Biochemist: The target is a DUF4431 domain-containing protein from Gallibacterium, possibly just one domain of it. Its sequence is: MKKILFTILGISLLGLTYSAQAAKPYVYDVDKITLKGIIKIENDYAYMYLDKSIDVVPQAGDDLYKPAKNVKRMQVVNVNRKPGEKTPTGCQIVKGSLFGAHTAHHKTPVLVWAESFEKCK

The starting design is a 92-residue minibinder: SRELLRRLRRLVERGDFSRRRTLERLFKLIERILKEIKDKVRSERARRAYLRIQYGLRQLKKHARENGDRIPKERVEREFRVFESLYKRVVS

Structure prediction before any mutation:
């Protein structure tokens, strides 16, 4: 009965590896996100460097944006920015959503639509 | 607002966006559509789509200001495809 026990253990390990790899991709526009990273200003654009990379996919049937894997760096669109206000820099926790590049002013394939910023503690 | 969307599509297809009057017409049509669909913003998904359309309009106006009141036609066509997708999310 030792052979049956090893088979059950092997299946369990595969299940655990699937769970470890099953980080759900974010969906463009649909998912509300909370992401942590470092915001830097580079050539007059704000970029967020994520602590952990993410994958992003379009909604089913949406052909506007391409899937993106292992996304670490995203341009930040500060949607509540008032004239003269600067986008927060340094370690930030950002809430909002994700969208894809579609103009020349979009410098990364995935962008964060940033609705709020909170300094990391 | 389907009639305004058809007018916008025809303008995008036929327009010369190196001319200021054509750009003004483009911006006014988008603004009018936004005004007509505002009362259909009833969900968080629709609100995000509405705000994204407003952002797209600001980006087109910025491009025109930065480039002598001209926008390449292919850029307008790309923005229209995004606009159509977002519009459907607001009115659905």
């Amino acid at each position: 009965m030792k052979k049956i026990l090893f088979t059950i253990l092997g299946i369990s390990l595969l299940g655990l590896t699937y769970s470890a790899q099953a980080a759900k991709p974010y969906v463009y526009d649909v998912d509300k996100i909370t992401l942590k990273g470092i915001i830097k200003i580079e050539n007059d654009y704000a970029y967020m460097y994520l602590d952990k990379s993410i994958d992003v996919v379009p909604q089913a049937g949406d052909d506007l944006y391409k899937p993106a894997k292992n996304v670490k760096r995203m341009q930040v669109v500060n949607v509540n920015r008032k004239p003269g206000e600067k986008t927060p820099t340094g370690c930030q926790i950002v809430k909002g959503s994700l969208f894809g590049a579609h103009t020349a002013h979009h410098k990364t394939p995935v962008l964060v639509w940033a609705e709020s910023f909170e300094k990391c503690k | 607002s389907r009639e305004l969307l058809r007018r916008l599509r025809r303008l995008v297809e036929r327009g010369d966006f190196s001319r200021r009057r054509t750009l003004e017409r483009l911006f006014k049509l988008i603004e009018r559509i936004l005004k007509e669909i505002k009362d259909k913003v009833r969900s968080e998904r629709a609100r995000r789509a509405y705000l994204r359309i407003q952002y797209g309009l600001r980006q087109l106006k910025k491009h025109a200001r930065e480039n002598g009141d001209r926008i390449p036609k292919e850029r307008v066509e790309r923005e229209f495809r995004v606009f159509e997708s977002l519009y459907k999310r607001v009115v659905s």

What is the site like?

Structural biologist: The target's strands supply V77, F99 and W113, a hydrophobic patch, along with E115. Its loops add acidic D29 and D31, L64 and Y65, and a histidine-rich stretch from A101 to H106. The binder faces these with helices 3 and 4. All structures and outcomes here are computed, and none has been checked by experiment.

Biochemist: What does E66→K do in binder helix 3?

Structural biologist: The mutant scores level with the parent sequence, meaning the best design so far, and is not kept. E66 hydrogen-bonds to target H105, while lysine finds no lasting partner, so that bond seems dispensable here.

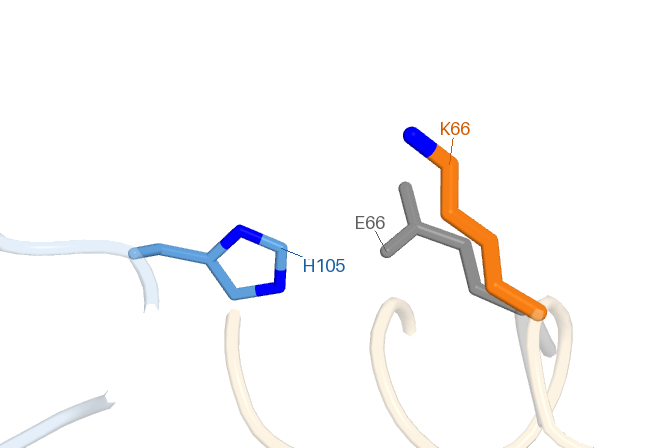
E66→K beside target H105, with the old side chain gray, the new one orange and target residues blue. These views use one predicted model apiece and draw its polar contacts as dashes; the text follows the consensus of the predictions, so the two can differ.

Biochemist: And R78→A with R89→A, in helix 4?

Structural biologist: The modelled interface deteriorates. R78 hydrogen-bonds to the backbone of target H102, and R89 forms salt bridges with target D29 and D62. Alanine can do neither job, and the mutant cannot be placed reliably. We can't tell which change costs more.

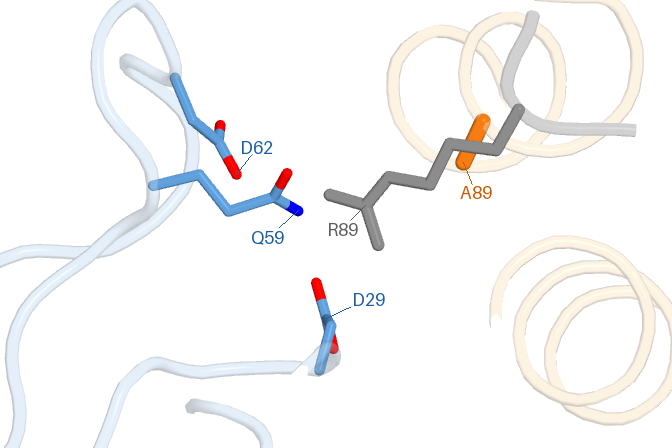
R89→A with target D29, Q59 and D62.

Biochemist: What about V82→A, in the same helix?

Structural biologist: It scores below the parent sequence. Valine rests against target H102, and with alanine the docking becomes uncertain. A lone methyl group is probably too small to fill the space.

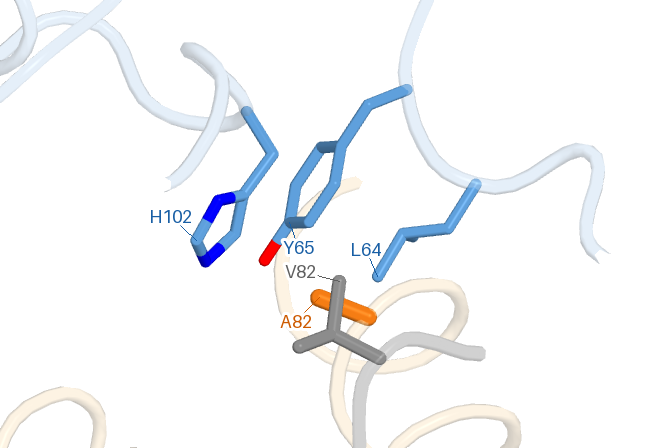
V82→A with target L64, Y65 and H102.

Biochemist: Suppose we combine R52→Y in helix 3 with R81→L in helix 4.

Structural biologist: The modelled interface deteriorates, leaving no dependable binding mode. R52 pairs with target D29, hydrogen-bonds to Y65 and lies against F99 and W113, while R81 pairs with target D63. Both changes remove a positive charge facing an aspartate, so neither can be singled out.

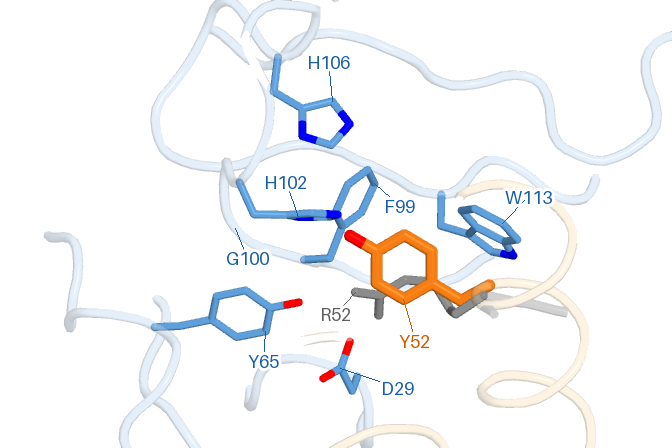
R52→Y with nearby target residues, including D29, Y65, F99 and W113.

Biochemist: How does V82→N fare?

Structural biologist: This mutant scores below the parent sequence, and its placement is unsure. Asparagine is near valine in size but polar, which suggests that the contact with target H102 needs a hydrophobic side chain.

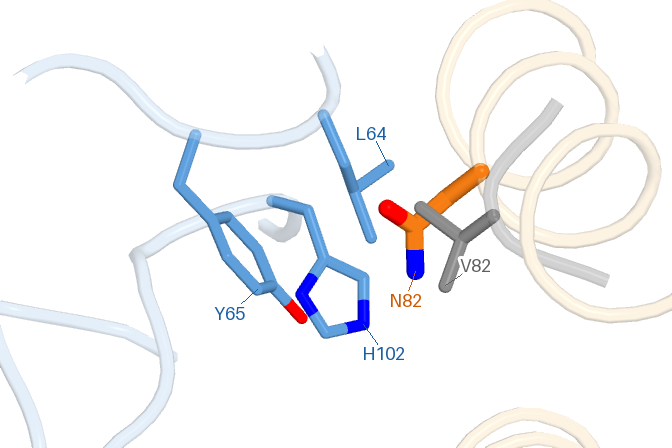
V82→N with target L64, Y65 and H102.

Biochemist: And L51→R, in helix 3?

Structural biologist: The modelled interface improves. Leucine only grazes target W113. Arginine lies along target V79 and hydrogen-bonds to its backbone and to N80, so the gain likely comes from longer reach and a tip that donates hydrogen bonds. R51 joins the parent sequence.

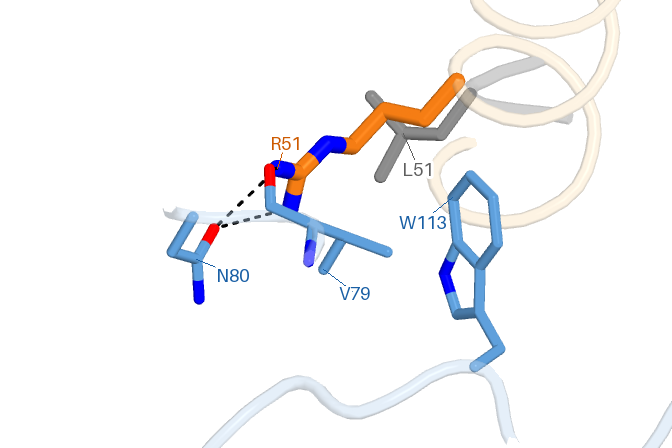
L51→R with target V79, N80 and W113.

Biochemist: What happens with E66→L?

Structural biologist: It scores below the new parent sequence. The hydrogen bond to target H105 dwindles to a faint touch, although binder Y55 gains contact with target F99. Lysine loses that bond without penalty in the earlier background, so this position may simply prefer a polar side chain.

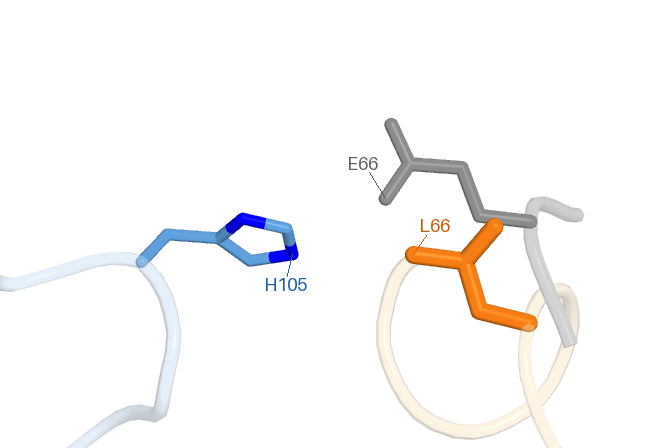
E66→L beside target H105.

Biochemist: What about Y55→K, in helix 3?

Structural biologist: The modelled interface deteriorates sharply. The tyrosine ring sits against target V77 and W113, and its hydroxyl can supply the hydrogen bond to H106. Lysine yields no trustworthy complex, presumably because a flexible, charged chain covers that hydrophobic patch poorly.

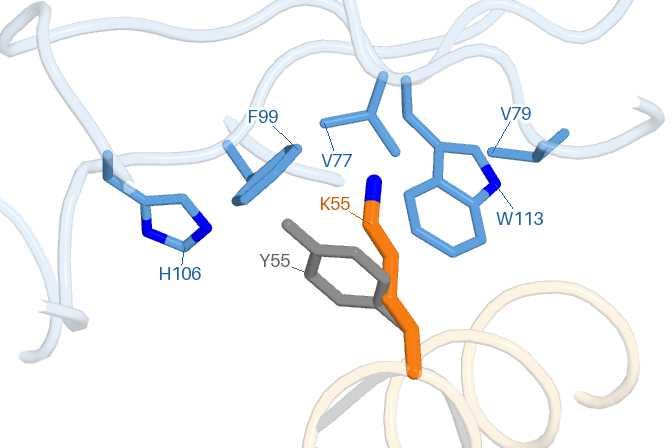
Y55→K laid onto the earlier design's pose, with target V77, V79, F99, H106 and W113.

Biochemist: And V82→W?

Structural biologist: That mutant scores below the parent sequence. Valine now touches target L64 and H102. Tryptophan keeps both, reaches F99 and Y65, and hydrogen-bonds to Y65. Elsewhere, though, binder R51 loses its bond to the target V79 backbone, and binder K62 and E66 let go of target H105. The bulky ring probably shifts the binder enough to outweigh its local gains.

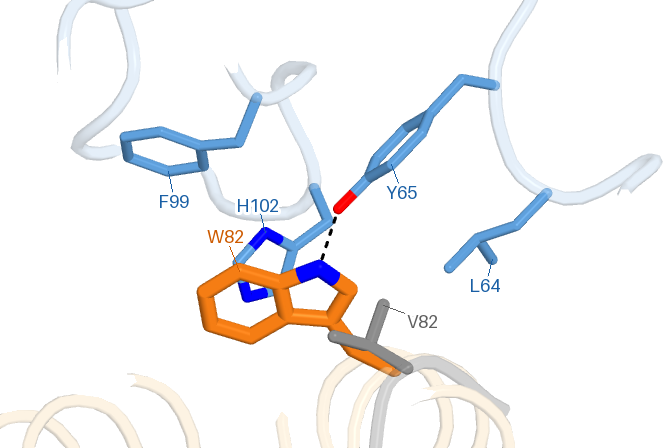
V82→W with target L64, Y65, F99 and H102.

Biochemist: What does R52→Q do?

Structural biologist: It scores far below the parent sequence, with no reliable docking. Glutamine can hydrogen-bond, but it is shorter and neutral. It cannot form arginine's salt bridge to target D29, and probably cannot span Y65, F99 and W113 either.

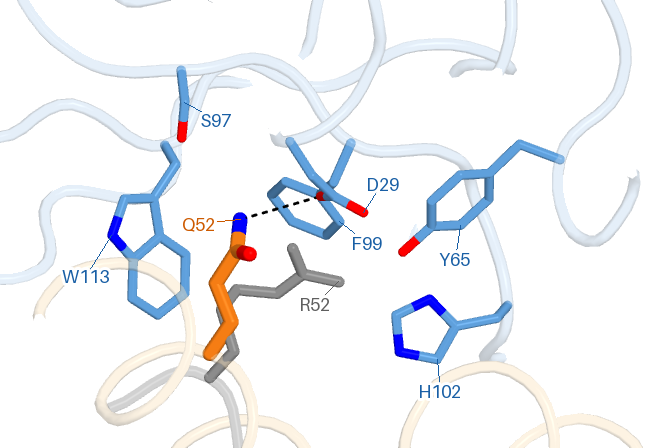
R52→Q with nearby target residues, including D29, Y65, F99 and W113.

Biochemist: How about H63→E, in helix 3?

Structural biologist: The modelled interface improves greatly, and E63 is carried forward. Histidine has no steady partner, whereas glutamate settles against target A104, and binder Y55 picks up target F99. An acid may suit the neighbouring histidine-rich loop, but these modest contacts don't fully explain so large a gain.

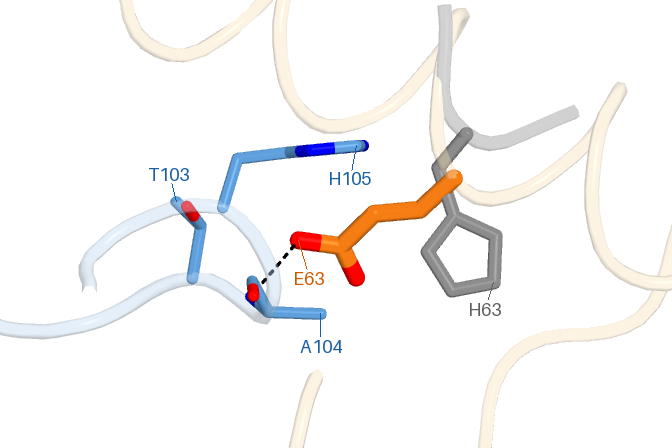
H63→E with target T103, A104 and H105.

Biochemist: And G56→T in helix 3, together with K88→N in helix 4?

Structural biologist: The pair scores above the parent sequence, and both are kept. Threonine meets target H102, which glycine doesn't reach, while position 88 makes no lasting target contact before or after. Binder E44 also gains a salt bridge to target K32, and binder R78 stops leaning on H102. The threonine contact is a plausible cause, but neither change is examined alone.

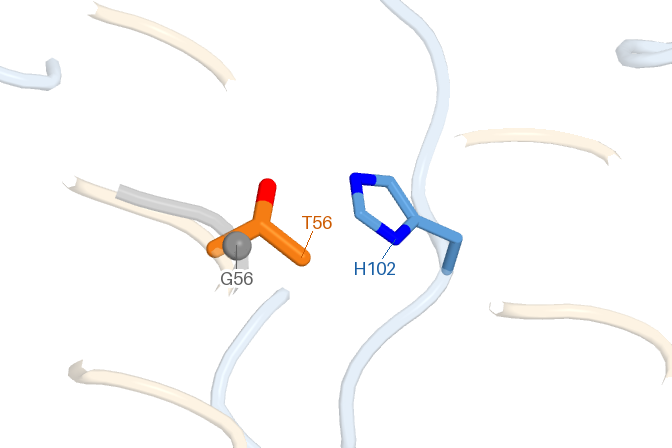
G56→T beside target H102.

Biochemist: What does R52→Q do in this background?

Structural biologist: Again the modelled interface deteriorates severely, and the binder's position is uncertain. The gains elsewhere apparently cannot replace arginine's hold on target D29, Y65, F99 and W113.

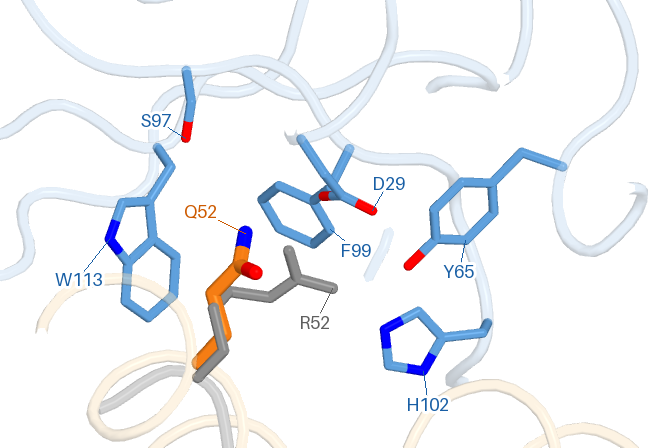
R52→Q with target D29, Y65, S97, F99, H102 and W113.

Biochemist: What about S85→H, in helix 4?

Structural biologist: The modelled interface holds about steady, so serine stays. Serine only brushes target D62 and L64. Histidine makes fuller contact with L64, and binder R48 gains a salt bridge to target D31, yet these additions bring no clear predicted benefit.

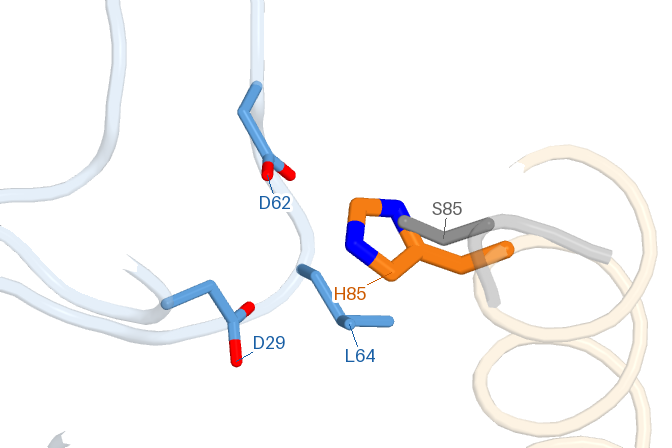
S85→H with target D29, D62 and L64.

Biochemist: And E79→A, also in helix 4?

Structural biologist: It scores below the parent sequence. Glutamate lies against target H102 and hydrogen-bonds to it, while alanine hardly reaches it. Binder Q59 and R75 lose their bonds to target T103 and the H102 backbone, and the E44 salt bridge goes too. Binder R48 and Y55 gain contact with target D31 and H106, respectively, without making up the loss. E79 likely helps secure the whole loop.

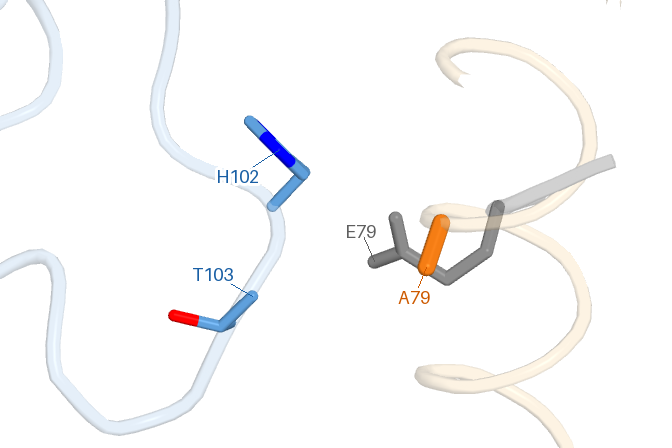
E79→A with target H102 and T103.

Biochemist: How does R52→F fare?

Structural biologist: The mutant scores far below the parent sequence. Phenylalanine still contacts target F99 and W113, but the salt bridge to D29 and the hydrogen bond to Y65 vanish. Binder R48 also leaves target W113, and binder Q59 loses its bond to T103. Hydrophobic contact alone seems insufficient here.

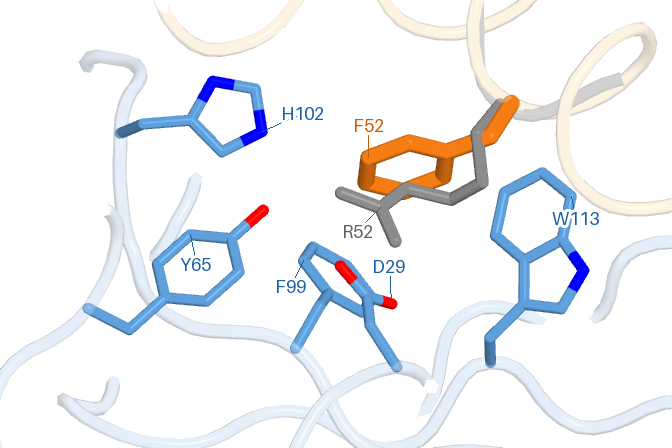
R52→F with target D29, Y65, F99, H102 and W113.

Biochemist: And R52→W?

Structural biologist: The modelled interface deteriorates steeply, with no convincing placement. Tryptophan offers a broad ring and a hydrogen-bond donor, but no charge for target D29. Every replacement tried here lacks that charge, suggesting that it matters alongside arginine's shape.

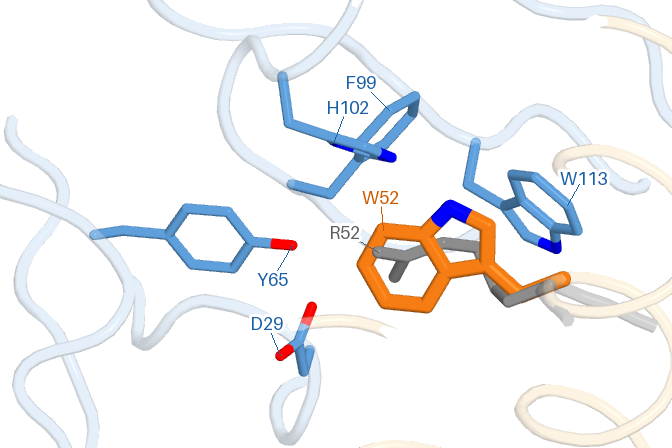
R52→W with target D29, Y65, F99, H102 and W113.

Biochemist: What happens with V82→I?

Structural biologist: The modelled interface improves, and I82 enters the parent sequence. Isoleucine keeps the contact with target H102, though not with L64. Binder R48 now lies against target D31 and forms a salt bridge with it, binder E63 hydrogen-bonds to the target A104 backbone, and binder E44 no longer sits near the like-charged target E115. One extra carbon may seat the binder better without tryptophan's bulk.

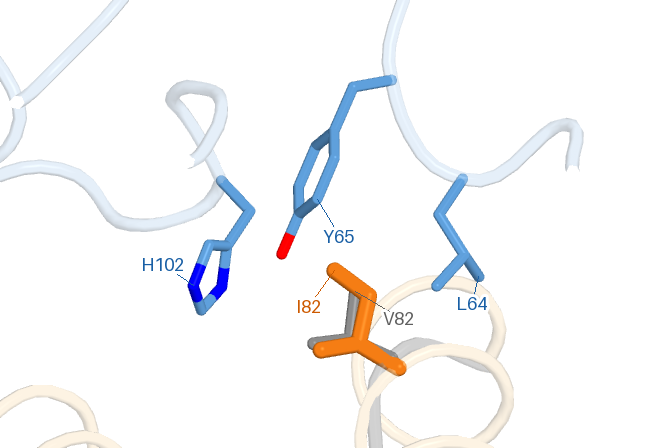
V82→I with target L64, Y65 and H102.

Biochemist: And Y55→H?

Structural biologist: It scores below the parent sequence. Histidine retains tyrosine's contacts with target V77 and W113 and the hydrogen bond to H106, but binder R48 loses its hold on target D31. The smaller, more polar ring may fill the patch less well, though the local contacts don't show why.

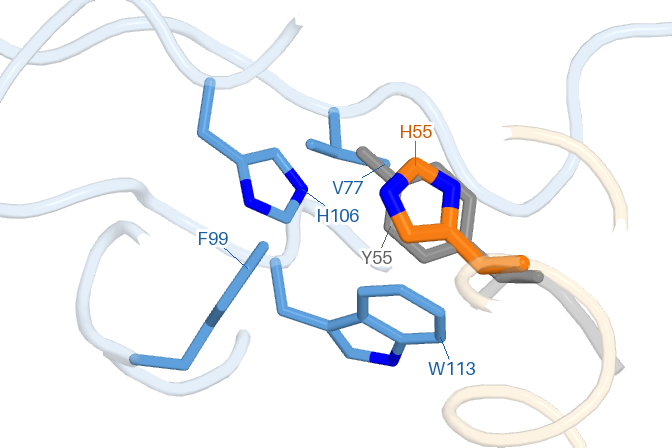
Y55→H with target V77, F99, H106 and W113.

Biochemist: Which design is best overall?

Structural biologist: The one carrying L51→R, G56→T, H63→E, V82→I and K88→N. It scores far above the starting design, and its interface is predicted with confidence. Its sequence is: SRELLRRLRRLVERGDFSRRRTLERLFKLIERILKEIKDKVRSERARRAYRRIQYTLRQLKKEARENGDRIPKERVEREFRIFESLYNRVVS

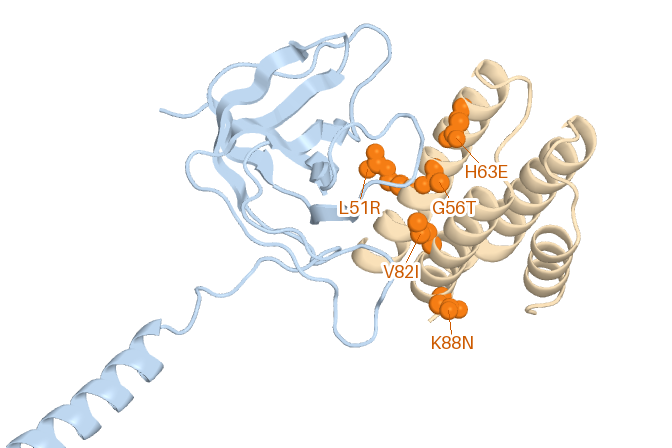
The final complex, with the target pale blue, the binder pale orange and side chains that differ from the start as orange spheres.

Biochemist: So what does this target want from a binder?

Structural biologist: The predictions favor arginine at binder position 52, linking target D29 and Y65 with F99 and W113, and tyrosine at 55, covering V77 and W113 while bonding to H106. They also favor arginine at 51, reaching target V79 and N80. Binder R48 and R89 meet the surrounding acids in the final model, though neither is changed alone.

Along the target's histidine-rich loop, they favor glutamate at binder 63 beside A104, and glutamate at 79 and a medium, branched hydrophobic residue at 82 against H102, with isoleucine the best tried. Binder T56 touches H102 too, but its benefit is seen only together with N88.

The predictions argue against neutral replacements at binder 52, lysine or histidine at 55, leucine at 66, alanine at 79, removing the arginines at 78 and 89 together, and a tiny, polar or very bulky residue at 82. Extra local contacts seem to help only when the rest of the modelled interface stays seated.